Biochemist: The target is a toxin from Bacteroidota, possibly just one domain of it: MAKIRLSRKAIADLDGIWDYTVETWSEDQAVVYYRQIHTSILGLNRLPAFLEKKYEIIKPGLMGHKVGHHIIFYRKHRDGSIWVVRILHERMDYQRHLKATYGP

The starting binder is a nanobody, numbered sequentially along its chain: QVQLVESGGGLVQAGGSLRLSCAASGLISRINNMGWFRQAPGKEREFVAAIVLFDITVYADSVKGRFTISRDNSKNTQYLQMNSLKPEDTAVYYCAASRSFASIELEKYPYWGQGTQVTVSS

Structure prediction before any mutation:
């Protein structure tokens, strides 16, 4: 089975999504949204090509998949494992936030 | 209202193994994350392992490949299997719980056990 790994920044992104969704909507809605994100993460290694968006201009090999109002940014390794790098709101400046993840 | 009780600590020689347990009781319906932290003498409490986002395991780099976290939801208990123990693993190990599904930051955990001592001799 493919392994799923979350970067520390991706975990912090999830924590922020939890806080925001609970504050804005409800704890019940936050759970529903988290399950949608979880389902999308588990399926990343089986995505059809047309659902895999490449973000090569930011970093070679970087992929993205939209779930709700967020984009899961991830990389695939040769052994089939998935490394989730960030989970950012669709309206964020991805280049700035992702360069901070990879850059100094 | 939430009680966390650790067990399984003790004295072990380097290279040995221990299995820690954390049983949760009380008002646990809102507990969505449980994890392990440790604190060595004179050091800050640090993250060891957690299960986040329902079923994804996360480990501190210093324990990857040696420690395995697992959970039995029917018993409201989680476990930390510690293999290939080193003297630098000597610490008080704490079980912690949170309402968040994804936190690994110490300040995001409002519920703590009393800790169990693990001592690894050379």
């Amino acid at each position: 089975m493919a392994k799923i790994r979350l970067s520390r920044k991706a975990i912090a992104d999830l924590d922020g999504i939890w806080d925001y969704t609970v504050e804005t909507w409800s704890e019940d809605q936050a759970v529903v949204y988290y399950r949608q994100i979880h389902t999308s993460i588990l399926g990343l290694n089986r995505l059809p090509a047309f659902l895999e968006k490449k973000y090569e201009i930011i970093k070679p090999g970087l992929m993205g998949h939209k779930v709700g109002h967020h984009i899961i940014f991830y990389r695939k390794h040769r052994d089939g494992s998935i490394w989730v790098v960030r989970i950012l709101h669709e309206r964020m400046d991805y280049q700035r936030h992702l360069k901070a993840t990879y850059g100094p | 209202q939430v009680q966390l009780v650790e067990s399984g600590g003790g004295l072990v020689q380097a290279g040995g193994s221990l299995r820690l347990s954390c049983a949760a009781s009380g008002l646990i319906s809102r507990i969505n994350n449980m994890g392990w932290f440790r604190q060595a003498p004179g050091k800050e409490r640090e993250f060891v392992a957690a299960i986040v986002l329902f079923d994804i395991t996360v480990y501190a780099d210093s324990v990857k490949g040696r420690f395995t976290i697992s959970r039995d939801n029917s018993k409201n208990t989680q476990y930390l299997q510690m293999n290939s123990l080193k003297p630098e693993d000597t610490a008080v190990y704490y079980c912690a719980a949170s309402r968040s599904f994804a936190s690994i930051e110490l300040e995001k955990y409002p519920y703590w056990g009393q800790g169990t001592q693990v001592t690894v001799s050379s």

Where does it sit?

Structural biologist: On a mostly helical surface. The target offers hydrophobic and aromatic side chains (I11, L14, W18, V31, Y34, H38), acidic ones (D15, D19, E27, D28), and strand residues I4 and L6. All structures and effects here are computed, not measured by experiment.

Biochemist: Would V to Y at binder position 52, in CDR2, compromise the hold?

Structural biologist: Yes, severely, the prediction says. V52 only grazes target L6, and with tyrosine no reliable binding pose emerges. There may be no room for a ring.

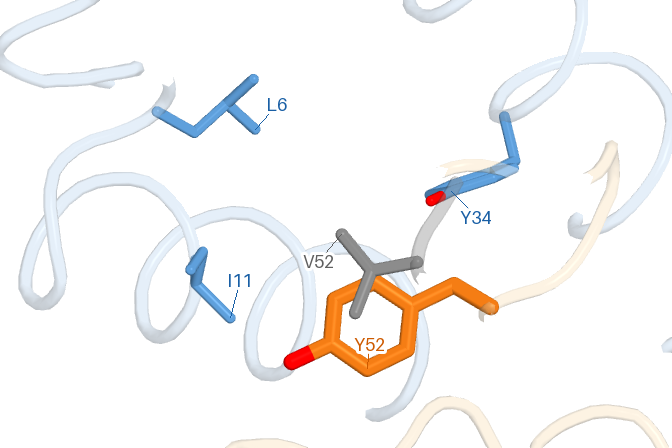
V to Y at position 52 near target L6, I11 and Y34, with the old side chain gray, the new one orange and target residues blue. Here and below, any dashes link polar atoms that lie close in one sampled model; some don't hold up in repeat predictions, and the text doesn't count them.

Biochemist: Would F to G at position 54, also in CDR2, bind weaker or stronger?

Structural biologist: Roughly equal, as modelled, so we keep the starting design. The ring's packing against target Y34, R35 and H38 disappears, but the backbone of binder L53 gains a hydrogen bond to H38, which may compensate.

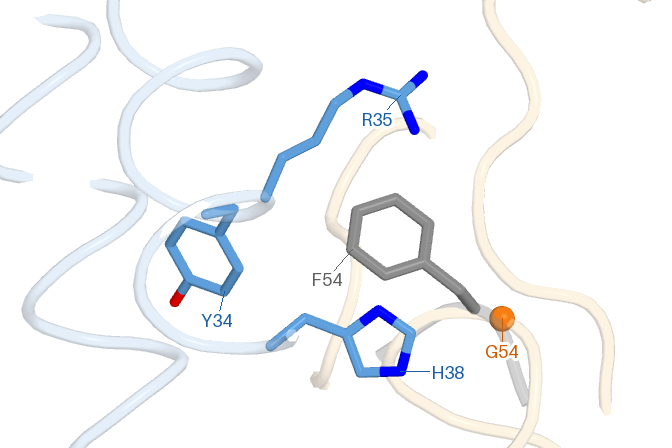
F to G at position 54, with target Y34, R35 and H38.

Biochemist: Is binding better after I to W at position 104 with K to N at 108, both in CDR3?

Structural biologist: No, it is predicted to be far worse. I104 lies against target R8 and I11, and K108 forms salt bridges with D15 and D19. The variant cannot be placed convincingly; added bulk, lost charge or both could be responsible.

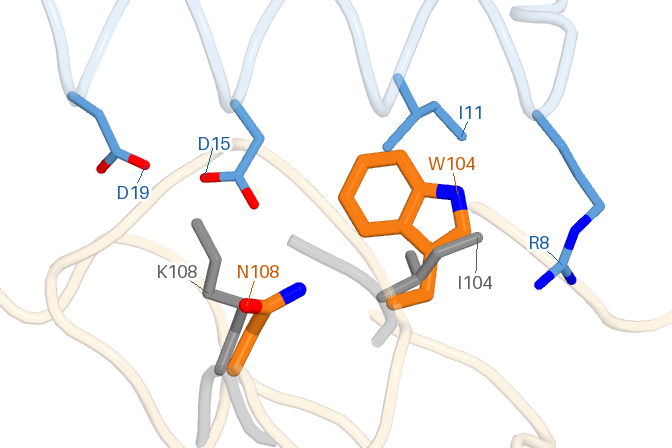
I to W at position 104 and K to N at 108, laid onto the earlier pose, with target R8, I11, D15 and D19.

Biochemist: Would N to Y at position 32, in CDR1, with K to R at 108 loosen the hold?

Structural biologist: Unlikely; the predicted hold tightens, making this the best design so far. N32 only brushes target W18, whereas tyrosine packs against W18, E27 and V31 and hydrogen-bonds to E27. R108 keeps both salt bridges and adds packing on D15. Either mutation could supply the gain.

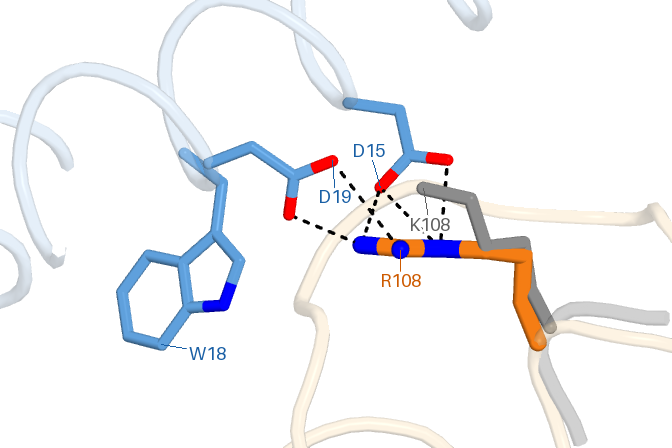
K to R at position 108, with target D15, W18 and D19.

Biochemist: Building on that, is L to W at position 53, in CDR2, with R to G at 108 weaker or stronger?

Structural biologist: Much weaker in the prediction, with no dependable pose. Tryptophan may crowd target Y34 and H38, where leucine rests, while glycine cannot pair with the aspartates.

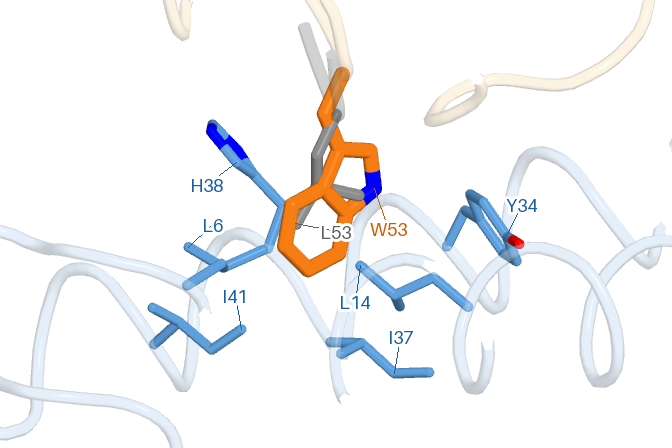
L to W at position 53, with target L6, L14, Y34, I37, H38 and I41.

Biochemist: Does R to Y at position 30, in CDR1, with I to Y at 56, in CDR2, improve binding?

Structural biologist: No, computed binding is far worse. Position 30 trades salt bridges with target E27 and D28 for a hydrogen bond to D28. Position 56 shifts from I4 and L6 to R5 and L6, and binder Y32 loses E27. The blame cannot be divided.

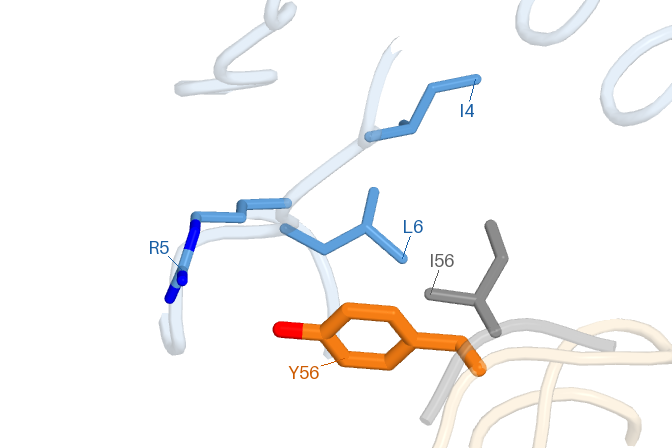
I to Y at position 56, with target I4, R5 and L6.

Biochemist: Would L to T at position 53 with S to K at 100, in CDR3, compromise the hold?

Structural biologist: Yes, it is expected to weaken. Threonine still meets target Y34 and H38. Lysine stays against W18 and swaps serine's hydrogen bond to D15 for a salt bridge with D19. Binder I56 loses target I4 and binder S103 its bond to D15, but no single cause stands out.

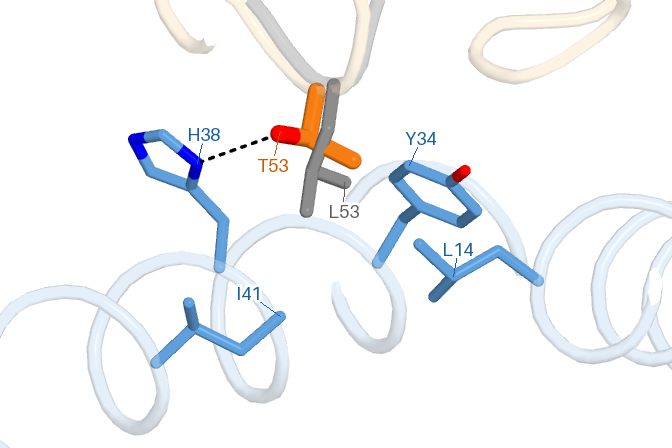
L to T at position 53, with target L14, Y34, H38 and I41.

Biochemist: Weaker or stronger with F to Y at position 54 and R to F at 108?

Structural biologist: Far weaker, by prediction, and no trustworthy pose appears. Tyrosine adds a hydroxyl beside target Y34, R35 and H38, while phenylalanine offers D15 and D19 no charge. Every variant uncharged at 108 has lost its pose, which is suggestive, though each carries a second mutation.

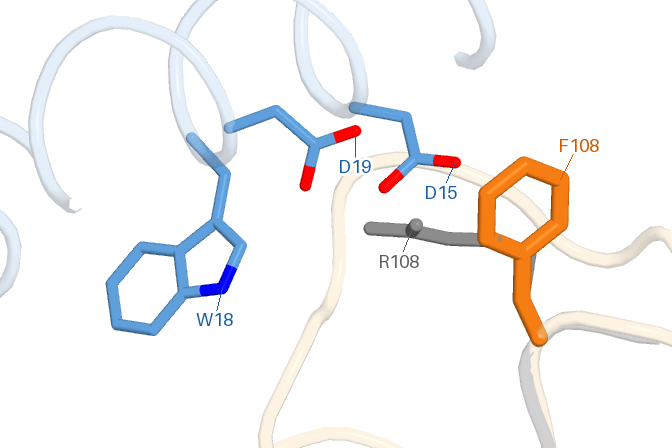
R to F at position 108, laid onto the earlier pose, with target D15, W18 and D19.

Biochemist: Is binding better after S to R at position 100?

Structural biologist: Better, yes, as computed, and this becomes the best design so far. Serine hydrogen-bonds to target D15 and touches W18. Arginine packs against both, bonds to the D15 backbone and forms salt bridges with D15 and D19. Its long reach and broad charged tip seem to suit this acidic patch, outweighing hydrogen bonds lost by binder R99 and S103.

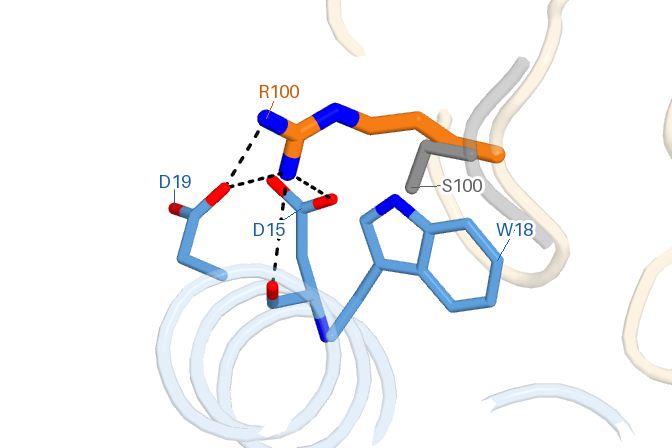
S to R at position 100, with target D15, W18 and D19.

Biochemist: With R100 in place, would L to V at position 53 loosen the hold?

Structural biologist: Yes, the modelled hold weakens. Valine keeps target H38 but loses Y34, presumably because it is shorter than leucine.

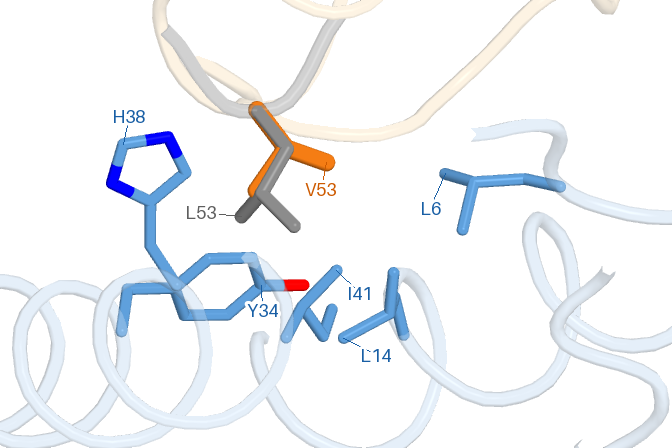
L to V at position 53, with target L6, L14, Y34, H38 and I41.

Biochemist: Would Y to S at position 32 bind weaker or stronger?

Structural biologist: Probably neither; the predictions are about level, so tyrosine stays. Serine gives up target W18, V31 and E27, and binder R30 loses its salt bridges. The contacts don't explain why that costs so little.

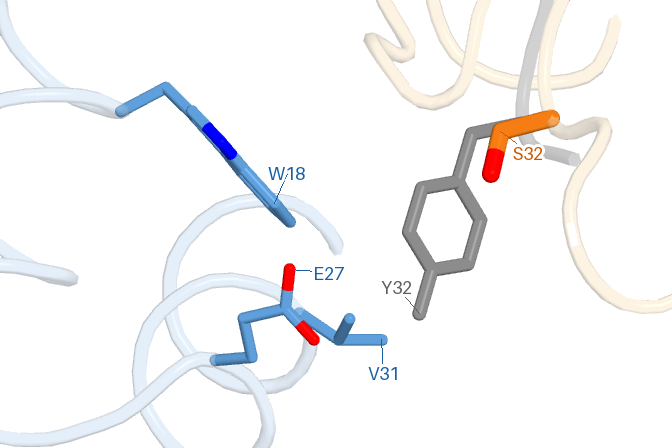
Y to S at position 32, with target W18, E27 and V31.

Biochemist: Does I to W at position 56 with R to S at 99, in CDR3, help?

Structural biologist: Predicted binding is essentially unchanged, so neither is kept. Tryptophan extends the packing from target I4 and L6 to H38, I41 and L42, and bonds to the I4 backbone. Serine forfeits a salt bridge with E27. A gain and a loss may cancel.

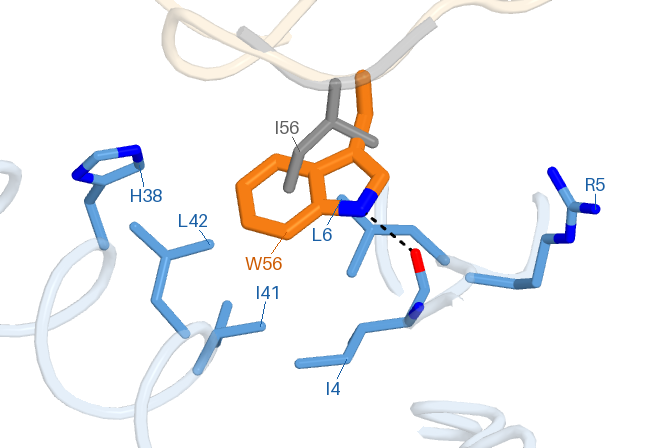
I to W at position 56, with target I4, R5, L6, H38, I41 and L42.

Biochemist: Would Y to K at position 32 with I to L at 56 compromise the hold?

Structural biologist: Unlikely; the computed hold stays about the same. Lysine finds no lasting partner, and binder R30 again loses its salt bridges. Leucine keeps target L6 and exchanges I4 for H38 and I41.

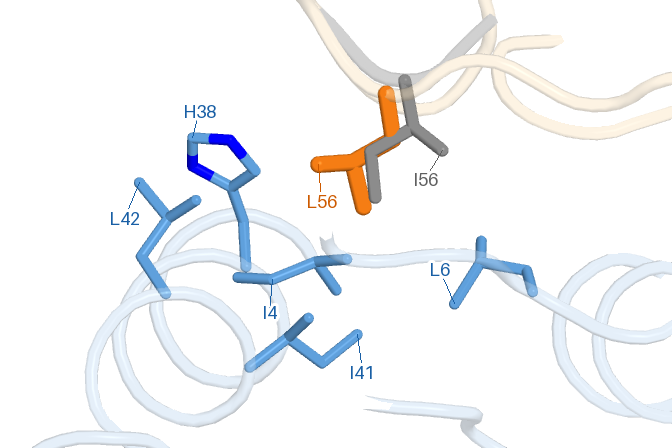
I to L at position 56, with target I4, L6, H38, I41 and L42.

Biochemist: And I to L at position 56 alone, weaker or stronger?

Structural biologist: Roughly equal in the model, so isoleucine remains. Both pack against target I4 and L6, which appear indifferent to the branching.

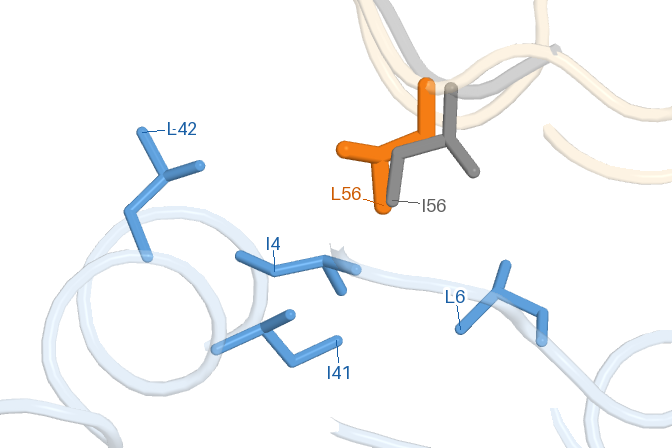
I to L at position 56, with target I4, L6, I41 and L42.

Biochemist: Is binding better after L to S at position 53?

Structural biologist: No, it is predicted to be worse. Serine touches and hydrogen-bonds to target Y34, and its backbone bonds to H38, but packing on H38 goes. These polar contacts apparently cannot replace leucine's hydrophobic bulk.

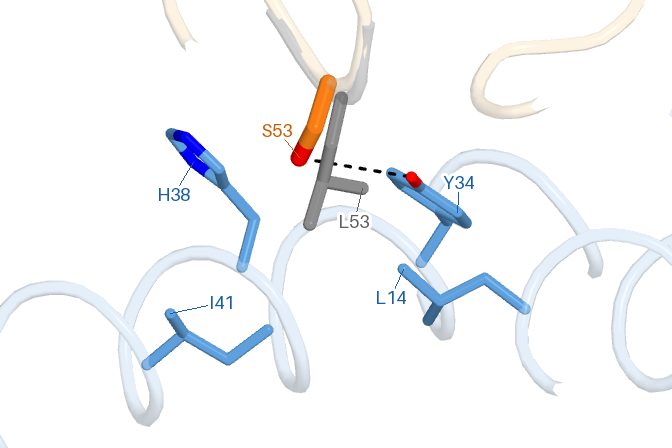
L to S at position 53, with target L14, Y34, H38 and I41.

Biochemist: Would Y to H at position 32 weaken the hold?

Structural biologist: Unlikely; the predicted hold is much the same, although histidine loses target W18, V31 and E27. This tolerance hints that R108 supplied the earlier joint gain, but no variant isolates it.

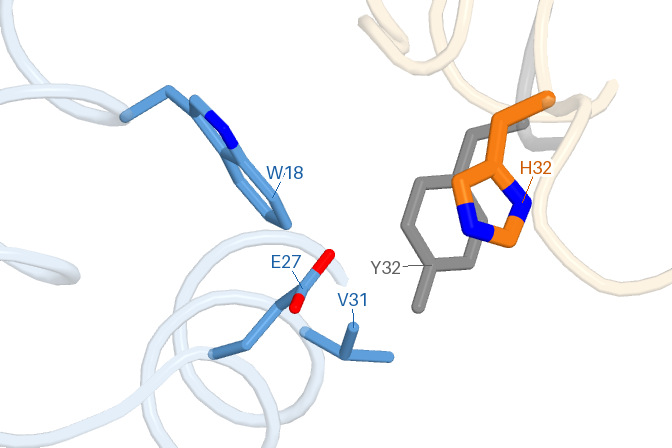
Y to H at position 32, with target W18, E27 and V31.

Biochemist: Weaker or stronger with F to L at position 54 and Y to F at 59, both in CDR2?

Structural biologist: Weaker, as modelled. Leucine keeps target H38 but loses Y34 and R35, while position 59 goes from grazing R8 to a backbone hydrogen bond with it. Binder Y32 also loses W18 and E27. Since glycine was tolerated at 54, the missing ring is not a sufficient explanation.

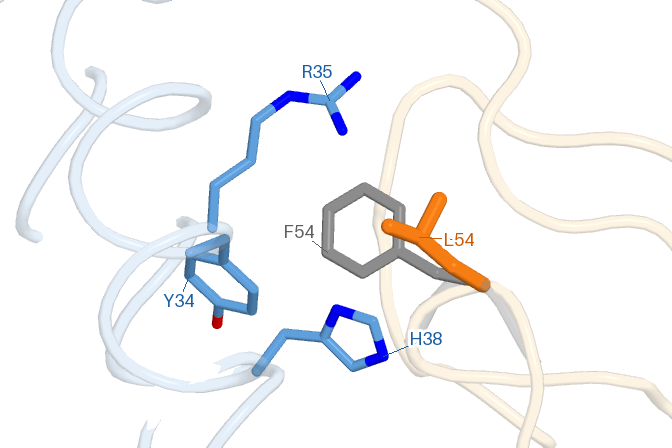
F to L at position 54, with target Y34, R35 and H38.

Biochemist: Does S to G at position 103, in CDR3, improve binding?

Structural biologist: No, computed binding is worse. Serine only skims target I11 and D15, and glycine gains a backbone bond to D15. But binder R99 and R100 lose salt bridges with E27 and D15 respectively, and F101 loses V31. Glycine may leave the loop too flexible.

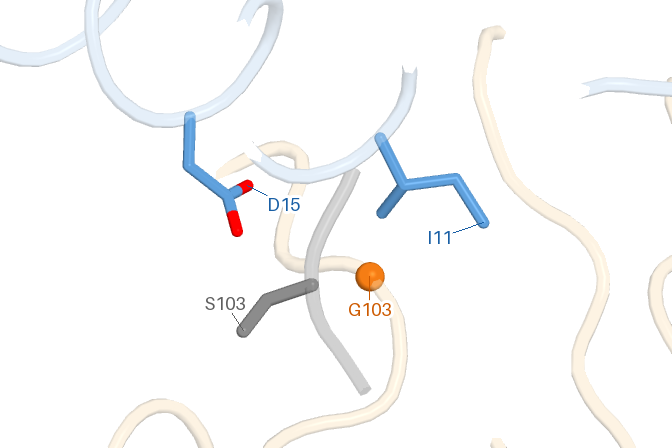
S to G at position 103, with target I11 and D15.

Biochemist: Would N to L at position 33, in CDR1, compromise the hold?

Structural biologist: Unlikely; it is predicted to tighten, so leucine is kept. Neither residue makes lasting contact with the target. Binder L53 gains packing on target L14 and R108 on D15, while R30 and Y32 lose contacts. The effect is presumably indirect, perhaps through loop positioning.

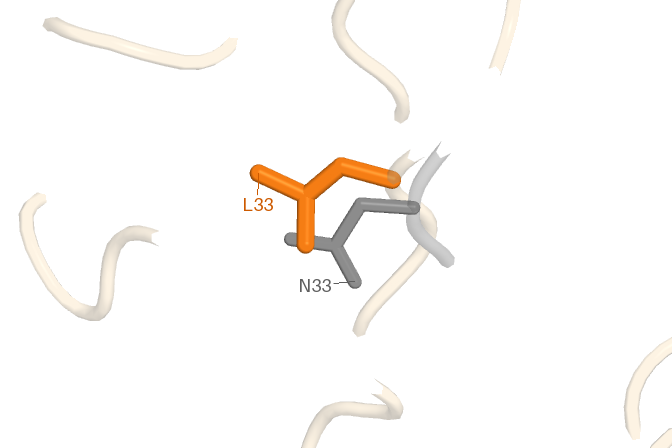
N to L at position 33, with no target residue close enough to be drawn.

Biochemist: Which design is best overall?

Structural biologist: That one, carrying Y32, L33, R100 and R108. It is predicted to bind far better than the start, with a confidently modelled interface: QVQLVESGGGLVQAGGSLRLSCAASGLISRIYLMGWFRQAPGKEREFVAAIVLFDITVYADSVKGRFTISRDNSKNTQYLQMNSLKPEDTAVYYCAASRRFASIELERYPYWGQGTQVTVSS

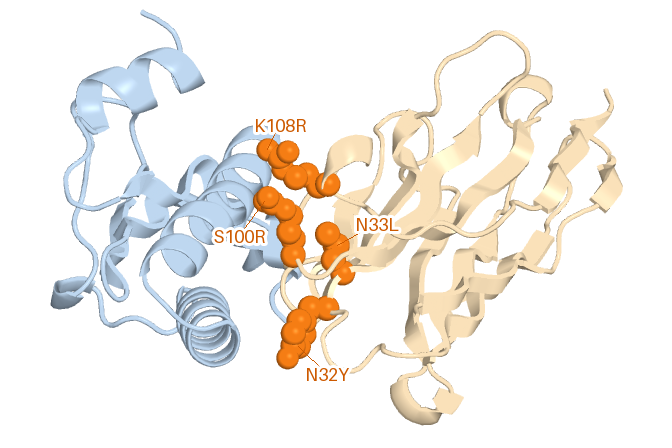
The final complex, target pale blue and binder pale orange, with side chains that differ from the start as orange spheres.

Biochemist: So what does this target want from a binder?

Structural biologist: The predictions favor positive charge facing target D15 and D19, with arginine at binder positions 100 and 108. They favor leucine at 53, against target L14, Y34 and H38, and at 33, away from direct contact. Binder F101, A102, I104 and V58 cover the hydrophobic surface, and R30 and R99 pair with target D28 and E27, though none of these is tested alone. Positions 32 and 56 are forgiving, and 54 accepts glycine.

The predictions argue against tyrosine at 52, valine or serine at 53 and glycine at 103. Less certainly, since they appear only in double mutants, they discourage tryptophan at 53 or 104 and any uncharged residue at 108.